Q: What chemical problem does this site pose for a binder?

A: The target is a bacterial VOC domain-containing protein. The site spans a helix and a neighbouring strand, where hydrophobic side chains lie among charged ones. A binder has to cover the greasy parts while leaving the charges and exposed backbone with water or suitable partners. All structures and outcomes here are computed, and none is measured.

Q: The target sequence is: MNQHGKLNYVEFAAKDLESTKAFFSKVFGWSFVDYGPEYAAFSNEGLDGGFFKAELSSRTENGGALLIFYSSDIEATLEKVVKNGGHIIRPIFEFPGGCRFHFTEPSGNEFAVWSEARA

The starting design, a 91-residue minibinder, is: MKKLLRKKVAKLVLEMLKYAKLLEGQTVNPKDLLSVTGLFYMEYKKGKKTRYRIIFNTKGYTVLAKFTAKHAKKIKKKAKKAQKAIKKIKQ

Backbone model:
């Protein structure tokens, strides 16, 4: 349900919409609704959002925001990313709140996955 | 100079893969090793066991390979050499 003043929607460019859709479907189980050949929307994945076709990508090295997935089994998620067209740009590292890795999906947008600290 | 460095990286990766098992379902075309853009050595604990992995990105895909403590010392050494060569290519 939309709530006044809450972060509600996110968009990314994707130069290869079909590969990007396939990646998020296979790795994270996302479903997409196409609005023409140049836009794909997703919903109920923590935020609603979309990918619009363009020759740009979001990277933190260029000031892009980092969206971070949670995983209860970060190694298994890393394997899924690798198997489904993702590239690893920072392998799993630890920080005070847990552990994390960074990847790019097939269109080059950077995301991360985090999990609680390993016991 | 860059061609020689790419051949060096490809040779080092092939040598590491002799002692590693690819993630289930993955295959590697040796020609793609000339396009390696990043390589990572991972050593981490899961429960009582230490896990050993290398991950590398080619132009078209990423590969994960698993190995054991028996081979870790030689693989880590080769991985460091490959990482240095990759950095030089990117300059």
């Amino acid at each position: 349900m939309n709530q006044h003043g809450k972060l509600n929607y996110v968009e990314f460019a994707a130069k290869d919409l079909e590969s990007t859709k396939a990646f998020f479907s296979k790795v994270f189980g996302w479903s997409f609704v196409d609005y023409g050949p140049e836009y794909a929307a997703f919903s109920n994945e923590g935020l609603d959002g979309g990918f619009f076709k363009a020759e740009l990508s979001s990277r933190t090295e260029n000031g892009g925001a980092l969206l971070i997935f949670y995983s209860s089994d970060i190694e298994a998620t890393l394997e899924k990313v690798v198997k489904n067209g993702g590239h690893i740009i920072r392998p799993i590292f630890e920080f005070p709140g847990g552990c994390r890795f960074h990847f790019t999906e097939p269109s080059g947008n950077e995301f991360a996955v985090w999990s609680e600290a390993r016991a | 100079m860059k061609k020689l460095l790419r051949k060096k990286v490809a040779k080092l990766v092939l040598e590491m893969l002799k002692y590693a098992k690819l993630l289930e379902g993955q295959t590697v075309n040796p020609k793609d090793l000339l396009s390696v853009t990043g390589l990572f050595y991972m050593e981490y604990k899961k429960g009582k066991k230490t896990r050993y992995r290398i991950i590398f990105n080619t132009k078209g895909y990423t590969v994960l390979a698993k190995f054991t403590a028996k081979h870790a010392k030689k693989i880590k050494k080769k991985a460091k050499k490959a990482q240095k060569a990759i950095k030089k290519i990117k300059q």

Each step is compared with the incumbent, the best design so far. What happens with Lys3→Leu in the binder's first helix, where the lysine has no lasting contact with the target?

A: Predicted affinity holds level, and the starting design remains the incumbent. Leucine makes no lasting contact either, so the interface probably does not feel the swap.

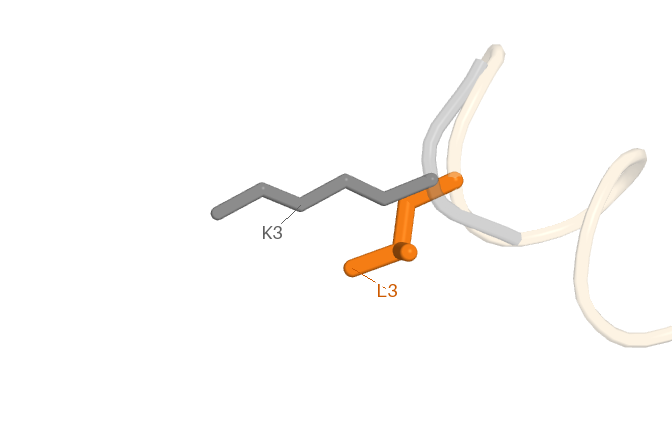
Lys3→Leu, with no target residue near enough to draw; close-ups show the old side chain in gray, the new one in orange and target residues in blue. Each close-up shows one of several predicted models, with close polar atoms joined by dashes; the text goes by what most predictions agree on, which may be fewer bonds.

Q: The binder's Ile55, on its second strand, rests against the target's Leu78 and Ile88. What about Ile55→Leu?

A: That ranks worse. Leucine reaches Ile88 but not Leu78, and the binder's Phe40 loses Ile88. New contacts from the binder's Tyr44 and Lys46 to the target's Glu75 do not compensate. Isoleucine branches closer to the backbone, which likely fits this hydrophobic patch better.

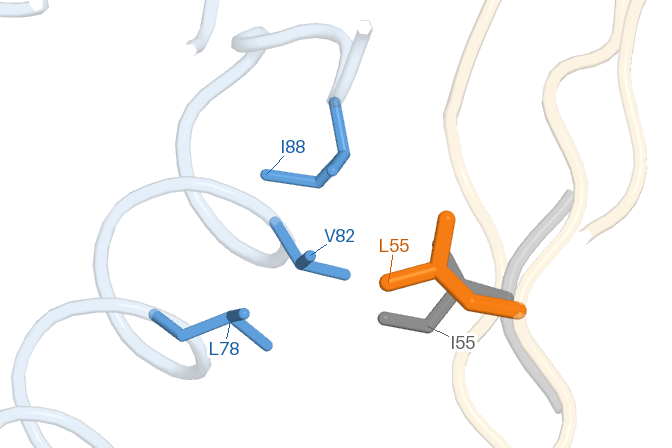
Ile55→Leu beside the target's Leu78, Val82 and Ile88.

Q: Phe40, on the binder's first strand, covers the target's Ile88, Ile89 and Pro91. How does Phe40→Ser fare?

A: Predicted affinity falls. Serine keeps only Pro91, and the binder's Thr58 loses its backbone hydrogen bond to the target's His87. A small polar side chain probably leaves the isoleucines uncovered.

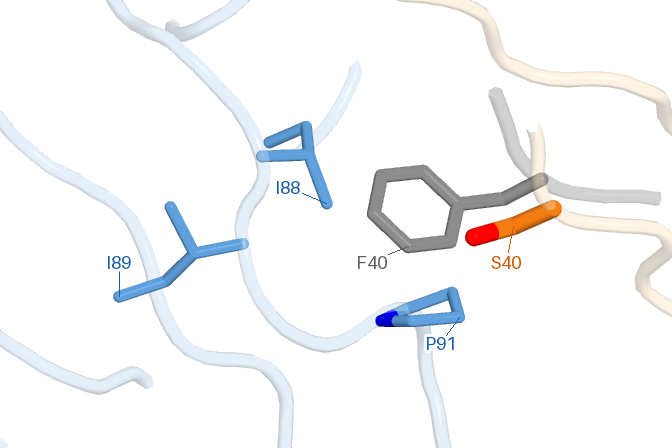
Phe40→Ser with the target's Ile88, Ile89 and Pro91.

Q: Leu23 sits in a binder loop, against the target's Glu79 and Lys83. What does Leu23→Pro do?

A: The design ranks worse. Proline has no consistent target contact, and the binder's neighbouring Glu24 loses its backbone hydrogen bond to Lys83. The binder gains other contacts with Glu79, but its first strand loses some packing. Leucine likely covers the carbon stems of the two charged residues in a way proline's compact ring cannot.

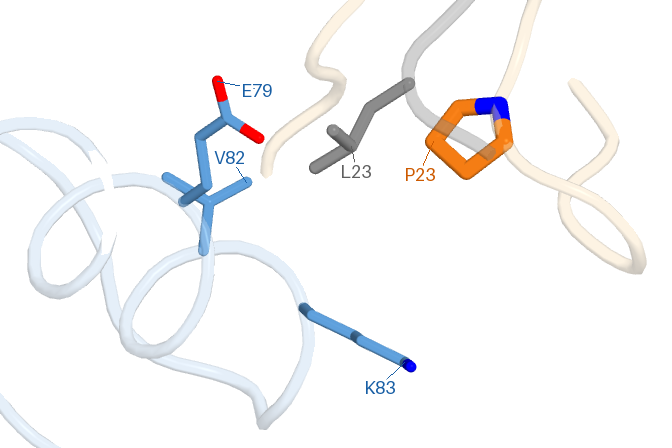
Leu23→Pro near the target's Glu79, Val82 and Lys83.

Q: Tyr44, on the binder's first strand, lies against the target's Glu75 and Arg118. And Tyr44→Asn?

A: Predicted affinity falls sharply. The variant has no reliably placed complex, so its contacts cannot be read. The broad aromatic ring may be an anchor that a short amide cannot replace.

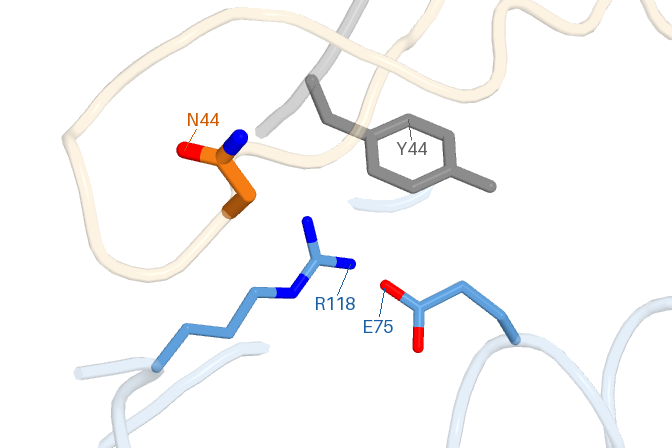
Tyr44→Asn laid onto the earlier design's pose, with the target's Glu75 and Arg118.

Q: What about Phe40→Asp, again replacing the ring over the target's Ile88, Ile89 and Pro91?

A: It ranks far worse. Like serine, aspartate retains only Pro91, and the binder's Thr58 loses its hydrogen bond. The extra cost plausibly comes from placing a charge, which needs water, beside a hydrophobic surface.

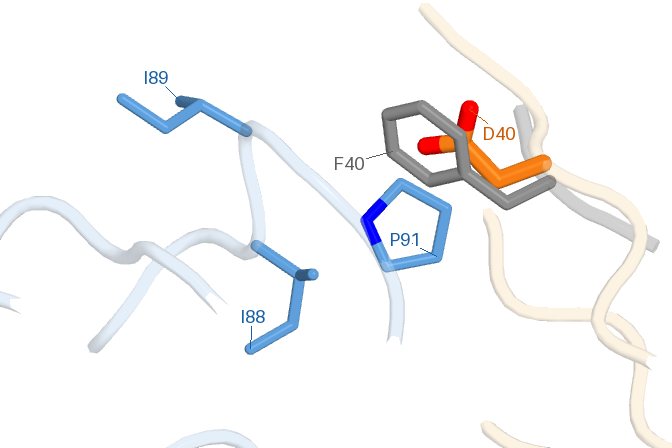
Phe40→Asp with the target's Ile88, Ile89 and Pro91.

Q: Leu64, on the binder's third strand, only grazes the target's Leu78, Glu79 and Val82. What comes of Leu64→Met?

A: The ranking is essentially unchanged, so the incumbent stays. Flexible methionine settles more closely against those same residues, which suggests that extra packing here is worth little.

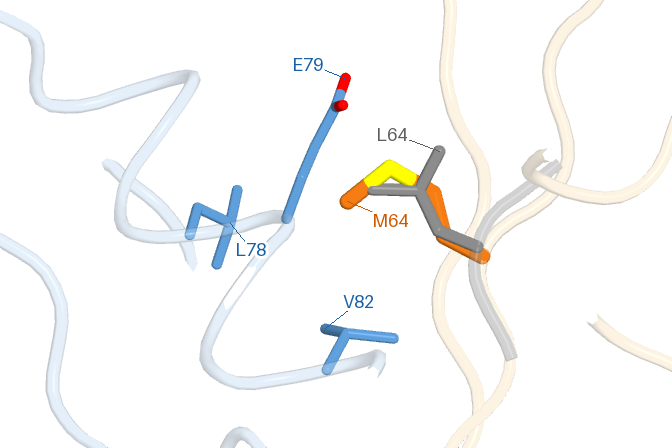
Leu64→Met facing the target's Leu78, Glu79 and Val82.

Q: How does Leu23→Asn do, in place of the leucine lying along the target's Glu79 and Lys83?

A: Predicted affinity falls. Asparagine just brushes Glu79, and the backbone hydrogen bond from the binder's Glu24 to Lys83 disappears. It is probably too short and polar to take over leucine's packing.

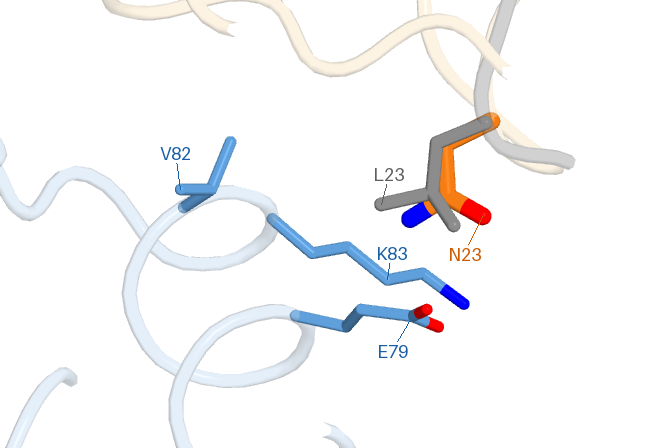
Leu23→Asn near the target's Glu79, Val82 and Lys83.

Q: And Leu23→Arg, at that same contact with the target's Glu79 and Lys83?

A: This one ranks far worse. Arginine lies against Lys83 without forming a salt bridge to Glu79, and the binder's Glu24 and Thr58 lose their backbone hydrogen bonds to the target. Positive charge next to Lys83 may add repulsion to the lost packing.

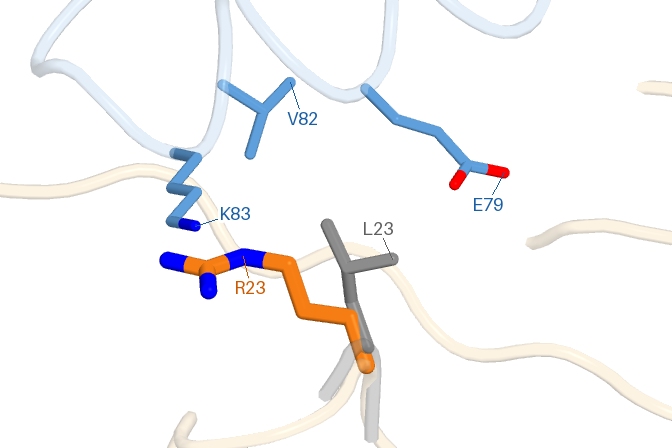
Leu23→Arg near the target's Glu79, Val82 and Lys83.

Q: Lys45, on the binder's first strand, makes glancing contact with the target's Arg118. What follows from Lys45→Arg?

A: There is no real change in predicted affinity, and the swap is not kept. Arginine preserves the charge and the faint contact. The binder's Tyr44 and Lys46 gain polar contacts with the target's Glu75, apparently to little effect.

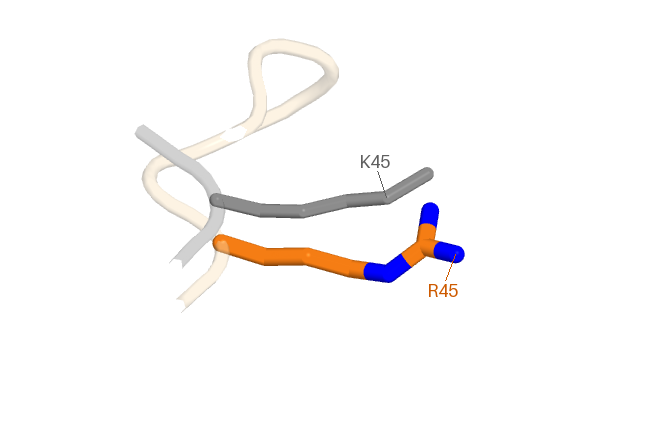
Lys45→Arg, with no target residue near enough to draw.

Q: What if Leu23→His replaces the leucine against the target's Glu79 and Lys83?

A: The result ranks worse. Histidine keeps Glu79, which the binder's Leu64 now also meets, but loses Lys83. No replacement tried here reaches both residues, so spanning them is likely what makes leucine useful.

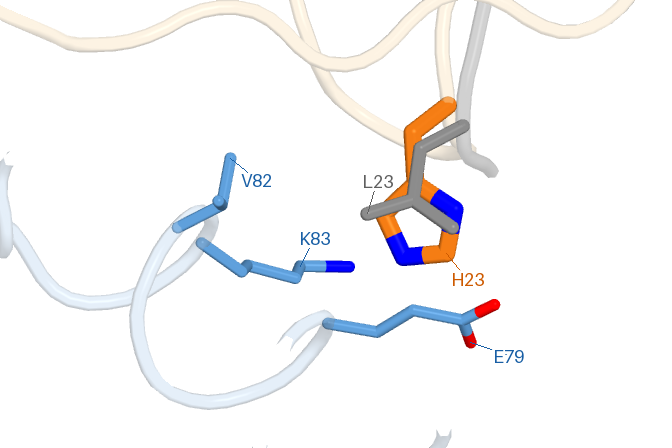
Leu23→His near the target's Glu79, Val82 and Lys83.

Q: Arg53, on the binder's second strand, has no persistent contact with the target. What does Arg53→Tyr do?

A: Predicted affinity rises, and this design becomes the incumbent. Tyrosine leans on the target's Glu75 and hydrogen-bonds to it. The binder's Arg51 also meets Glu75, and its Tyr44 gains the target's Ile74 and Ile92, although Thr58 loses its hydrogen bond. A firm ring tipped with a hydroxyl can satisfy both the stem and the carboxylate of a glutamate, which probably explains the gain.

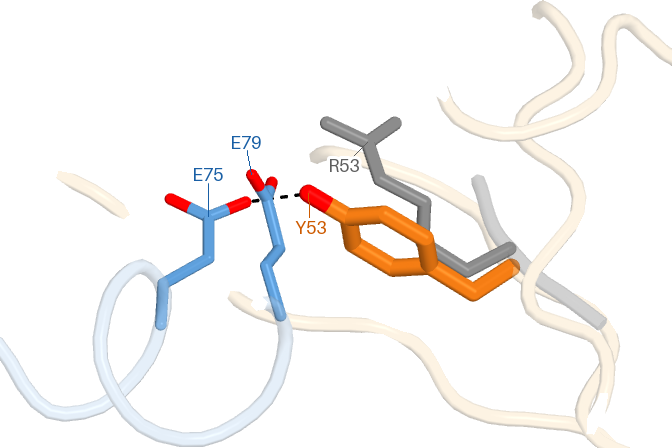
Arg53→Tyr with the target's Glu75 and Glu79.

Q: With Tyr53 in place, the binder's Leu64 rests against the target's Leu78 and Glu79. How does Leu64→Ile fare?

A: It ranks worse than the incumbent. Isoleucine trades those contacts for the target's Val82. Its branch near the backbone may direct the bulk to a less useful spot.

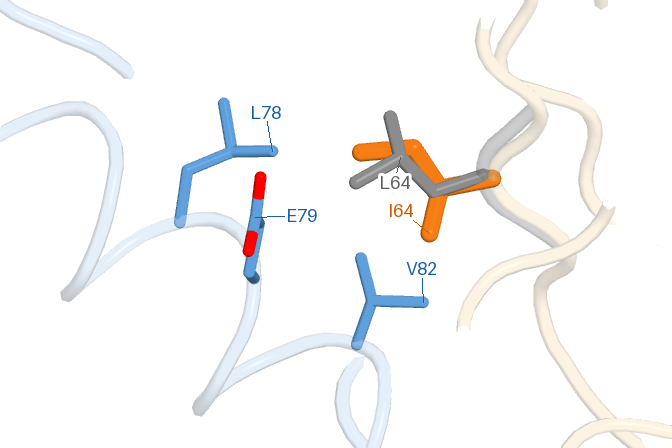
Leu64→Ile facing the target's Leu78, Glu79 and Val82.

Q: Lys31, in the binder's second helix, does not regularly touch the target. What about Lys31→Asp?

A: Predicted affinity stays about where it is, and lysine is retained. Aspartate also stays clear of the target, which is likely why reversing the charge matters so little.

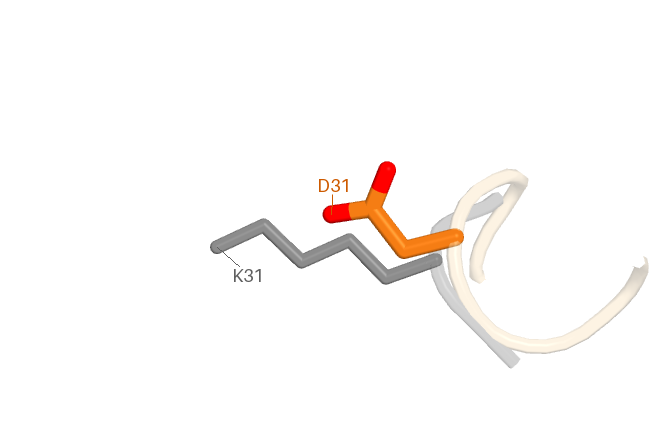
Lys31→Asp, with no target residue near enough to draw.

Q: The binder's Lys45 still skims the target's Arg118. What does Lys45→Arg do in the design carrying Tyr53?

A: The two rank about level, so the incumbent stands. Arginine now has no lasting target contact, consistent with a peripheral position.

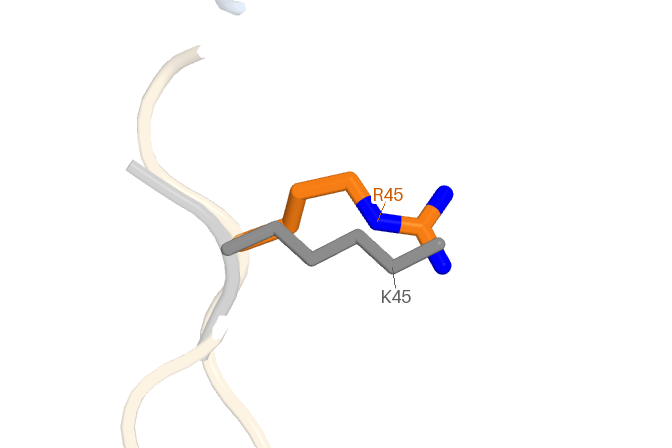
Lys45→Arg in the Tyr53 design, with no target residue near enough to draw.

Q: What comes of Leu64→Asn, replacing the leucine against the target's Leu78 and Glu79?

A: Predicted affinity falls. Asparagine only grazes Leu78, Glu79 and Val82. It probably gives up packing while leaving a polar amide poorly satisfied among hydrophobic neighbours.

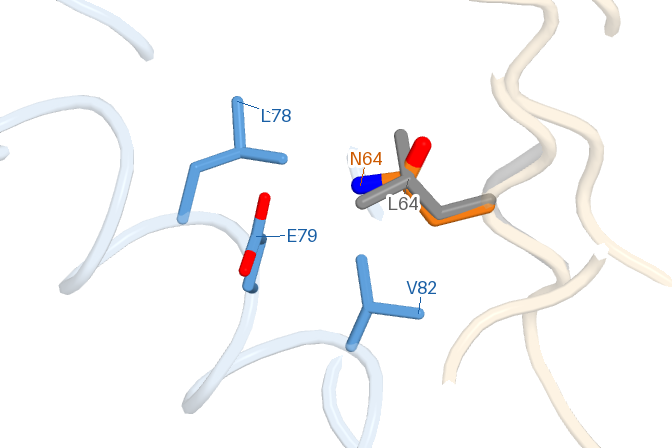
Leu64→Asn facing the target's Leu78, Glu79 and Val82.

Q: How about Phe40→Tyr, adding a hydroxyl to the ring over the target's Ile88, Ile89 and Pro91?

A: It ranks much the same, and phenylalanine stays. Tyrosine covers Ile89 and Pro91 and hydrogen-bonds to the Ile89 backbone, but loses Ile88. These changes may cancel, while the ring preserves cover that serine and aspartate lack.

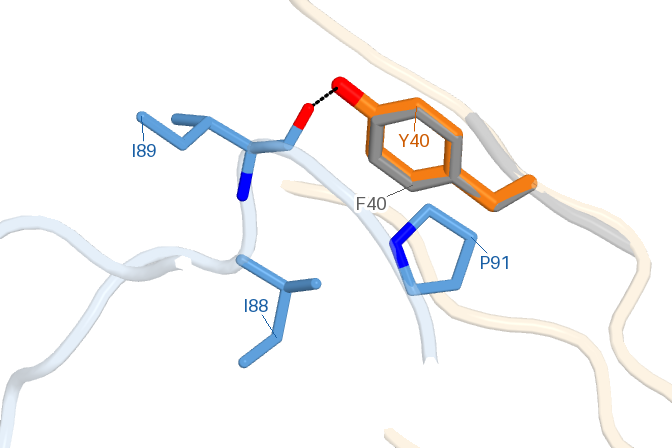
Phe40→Tyr with the target's Ile88, Ile89 and Pro91.

Q: And Leu64→Ala, again replacing the leucine against the target's Leu78 and Glu79?

A: Predicted affinity rises, giving a new incumbent. Alanine itself just brushes the target's Val82, but the binder's Tyr53 now lies against Glu79 and hydrogen-bonds to it. The likely benefit is room for the tyrosine, which the larger isoleucine and asparagine would not provide. Methionine, tried before Tyr53 was present, likewise hints that this position's own packing adds little.

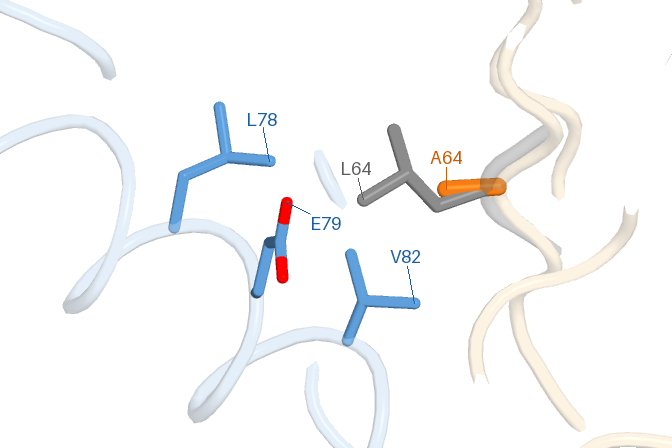
Leu64→Ala facing the target's Leu78, Glu79 and Val82.

Q: Which design comes out best overall?

A: The one carrying Arg53→Tyr + Leu64→Ala. It ranks far better than the start, and its interface is predicted with confidence. Its sequence is: MKKLLRKKVAKLVLEMLKYAKLLEGQTVNPKDLLSVTGLFYMEYKKGKKTRYYIIFNTKGYTVAAKFTAKHAKKIKKKAKKAQKAIKKIKQ

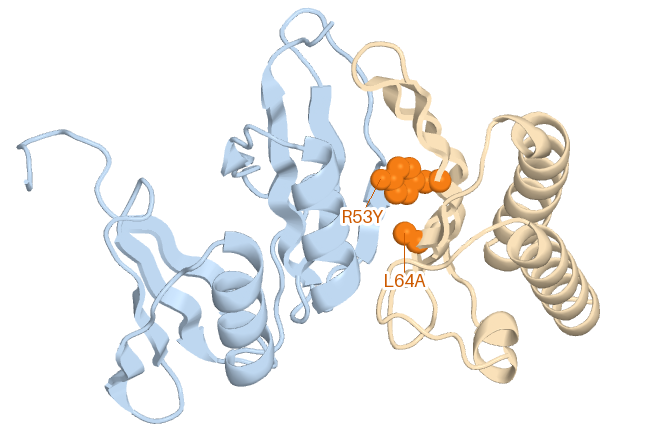
The whole final complex, with the target in pale blue, the binder in pale orange and the side chains changed from the start as orange spheres.

Q: What does this target want from a binder?

A: The predictions favor shaped hydrophobic cover: an aromatic ring at binder position 40 over the target's Ile89 and Pro91, isoleucine at 55 between Leu78 and Ile88, and leucine at 23 across Glu79 and Lys83. They also favor keeping the binder's Tyr44, which ends up against the target's Ile74, Glu75 and Ile92.

For the target's acidic Glu75 and Glu79, they favor tyrosine at binder position 53, offering both packing and hydrogen bonds, with a small alanine at 64. Alanine is not tested without that tyrosine, so its benefit may depend on it.

Other modelled contacts are not probed by any swap. The binder's Met42 meets the target's Leu78, Pro91 and Ile92, while its Arg51 and Lys66 form salt bridges with Glu75 and Glu79 respectively. Its Gly47, Asn57 and Thr62 hydrogen-bond to the target's backbone at Ala119, Ile88 and Gly86, in that order.

The swaps tried at binder positions 3, 31 and 45 make little difference. The predictions disfavor small polar residues at 40 and 44, proline or polar residues at 23, leucine at 55, and isoleucine or asparagine at 64. Charge in place of hydrophobic cover, as with aspartate at 40 or arginine at 23, is predicted to be especially costly.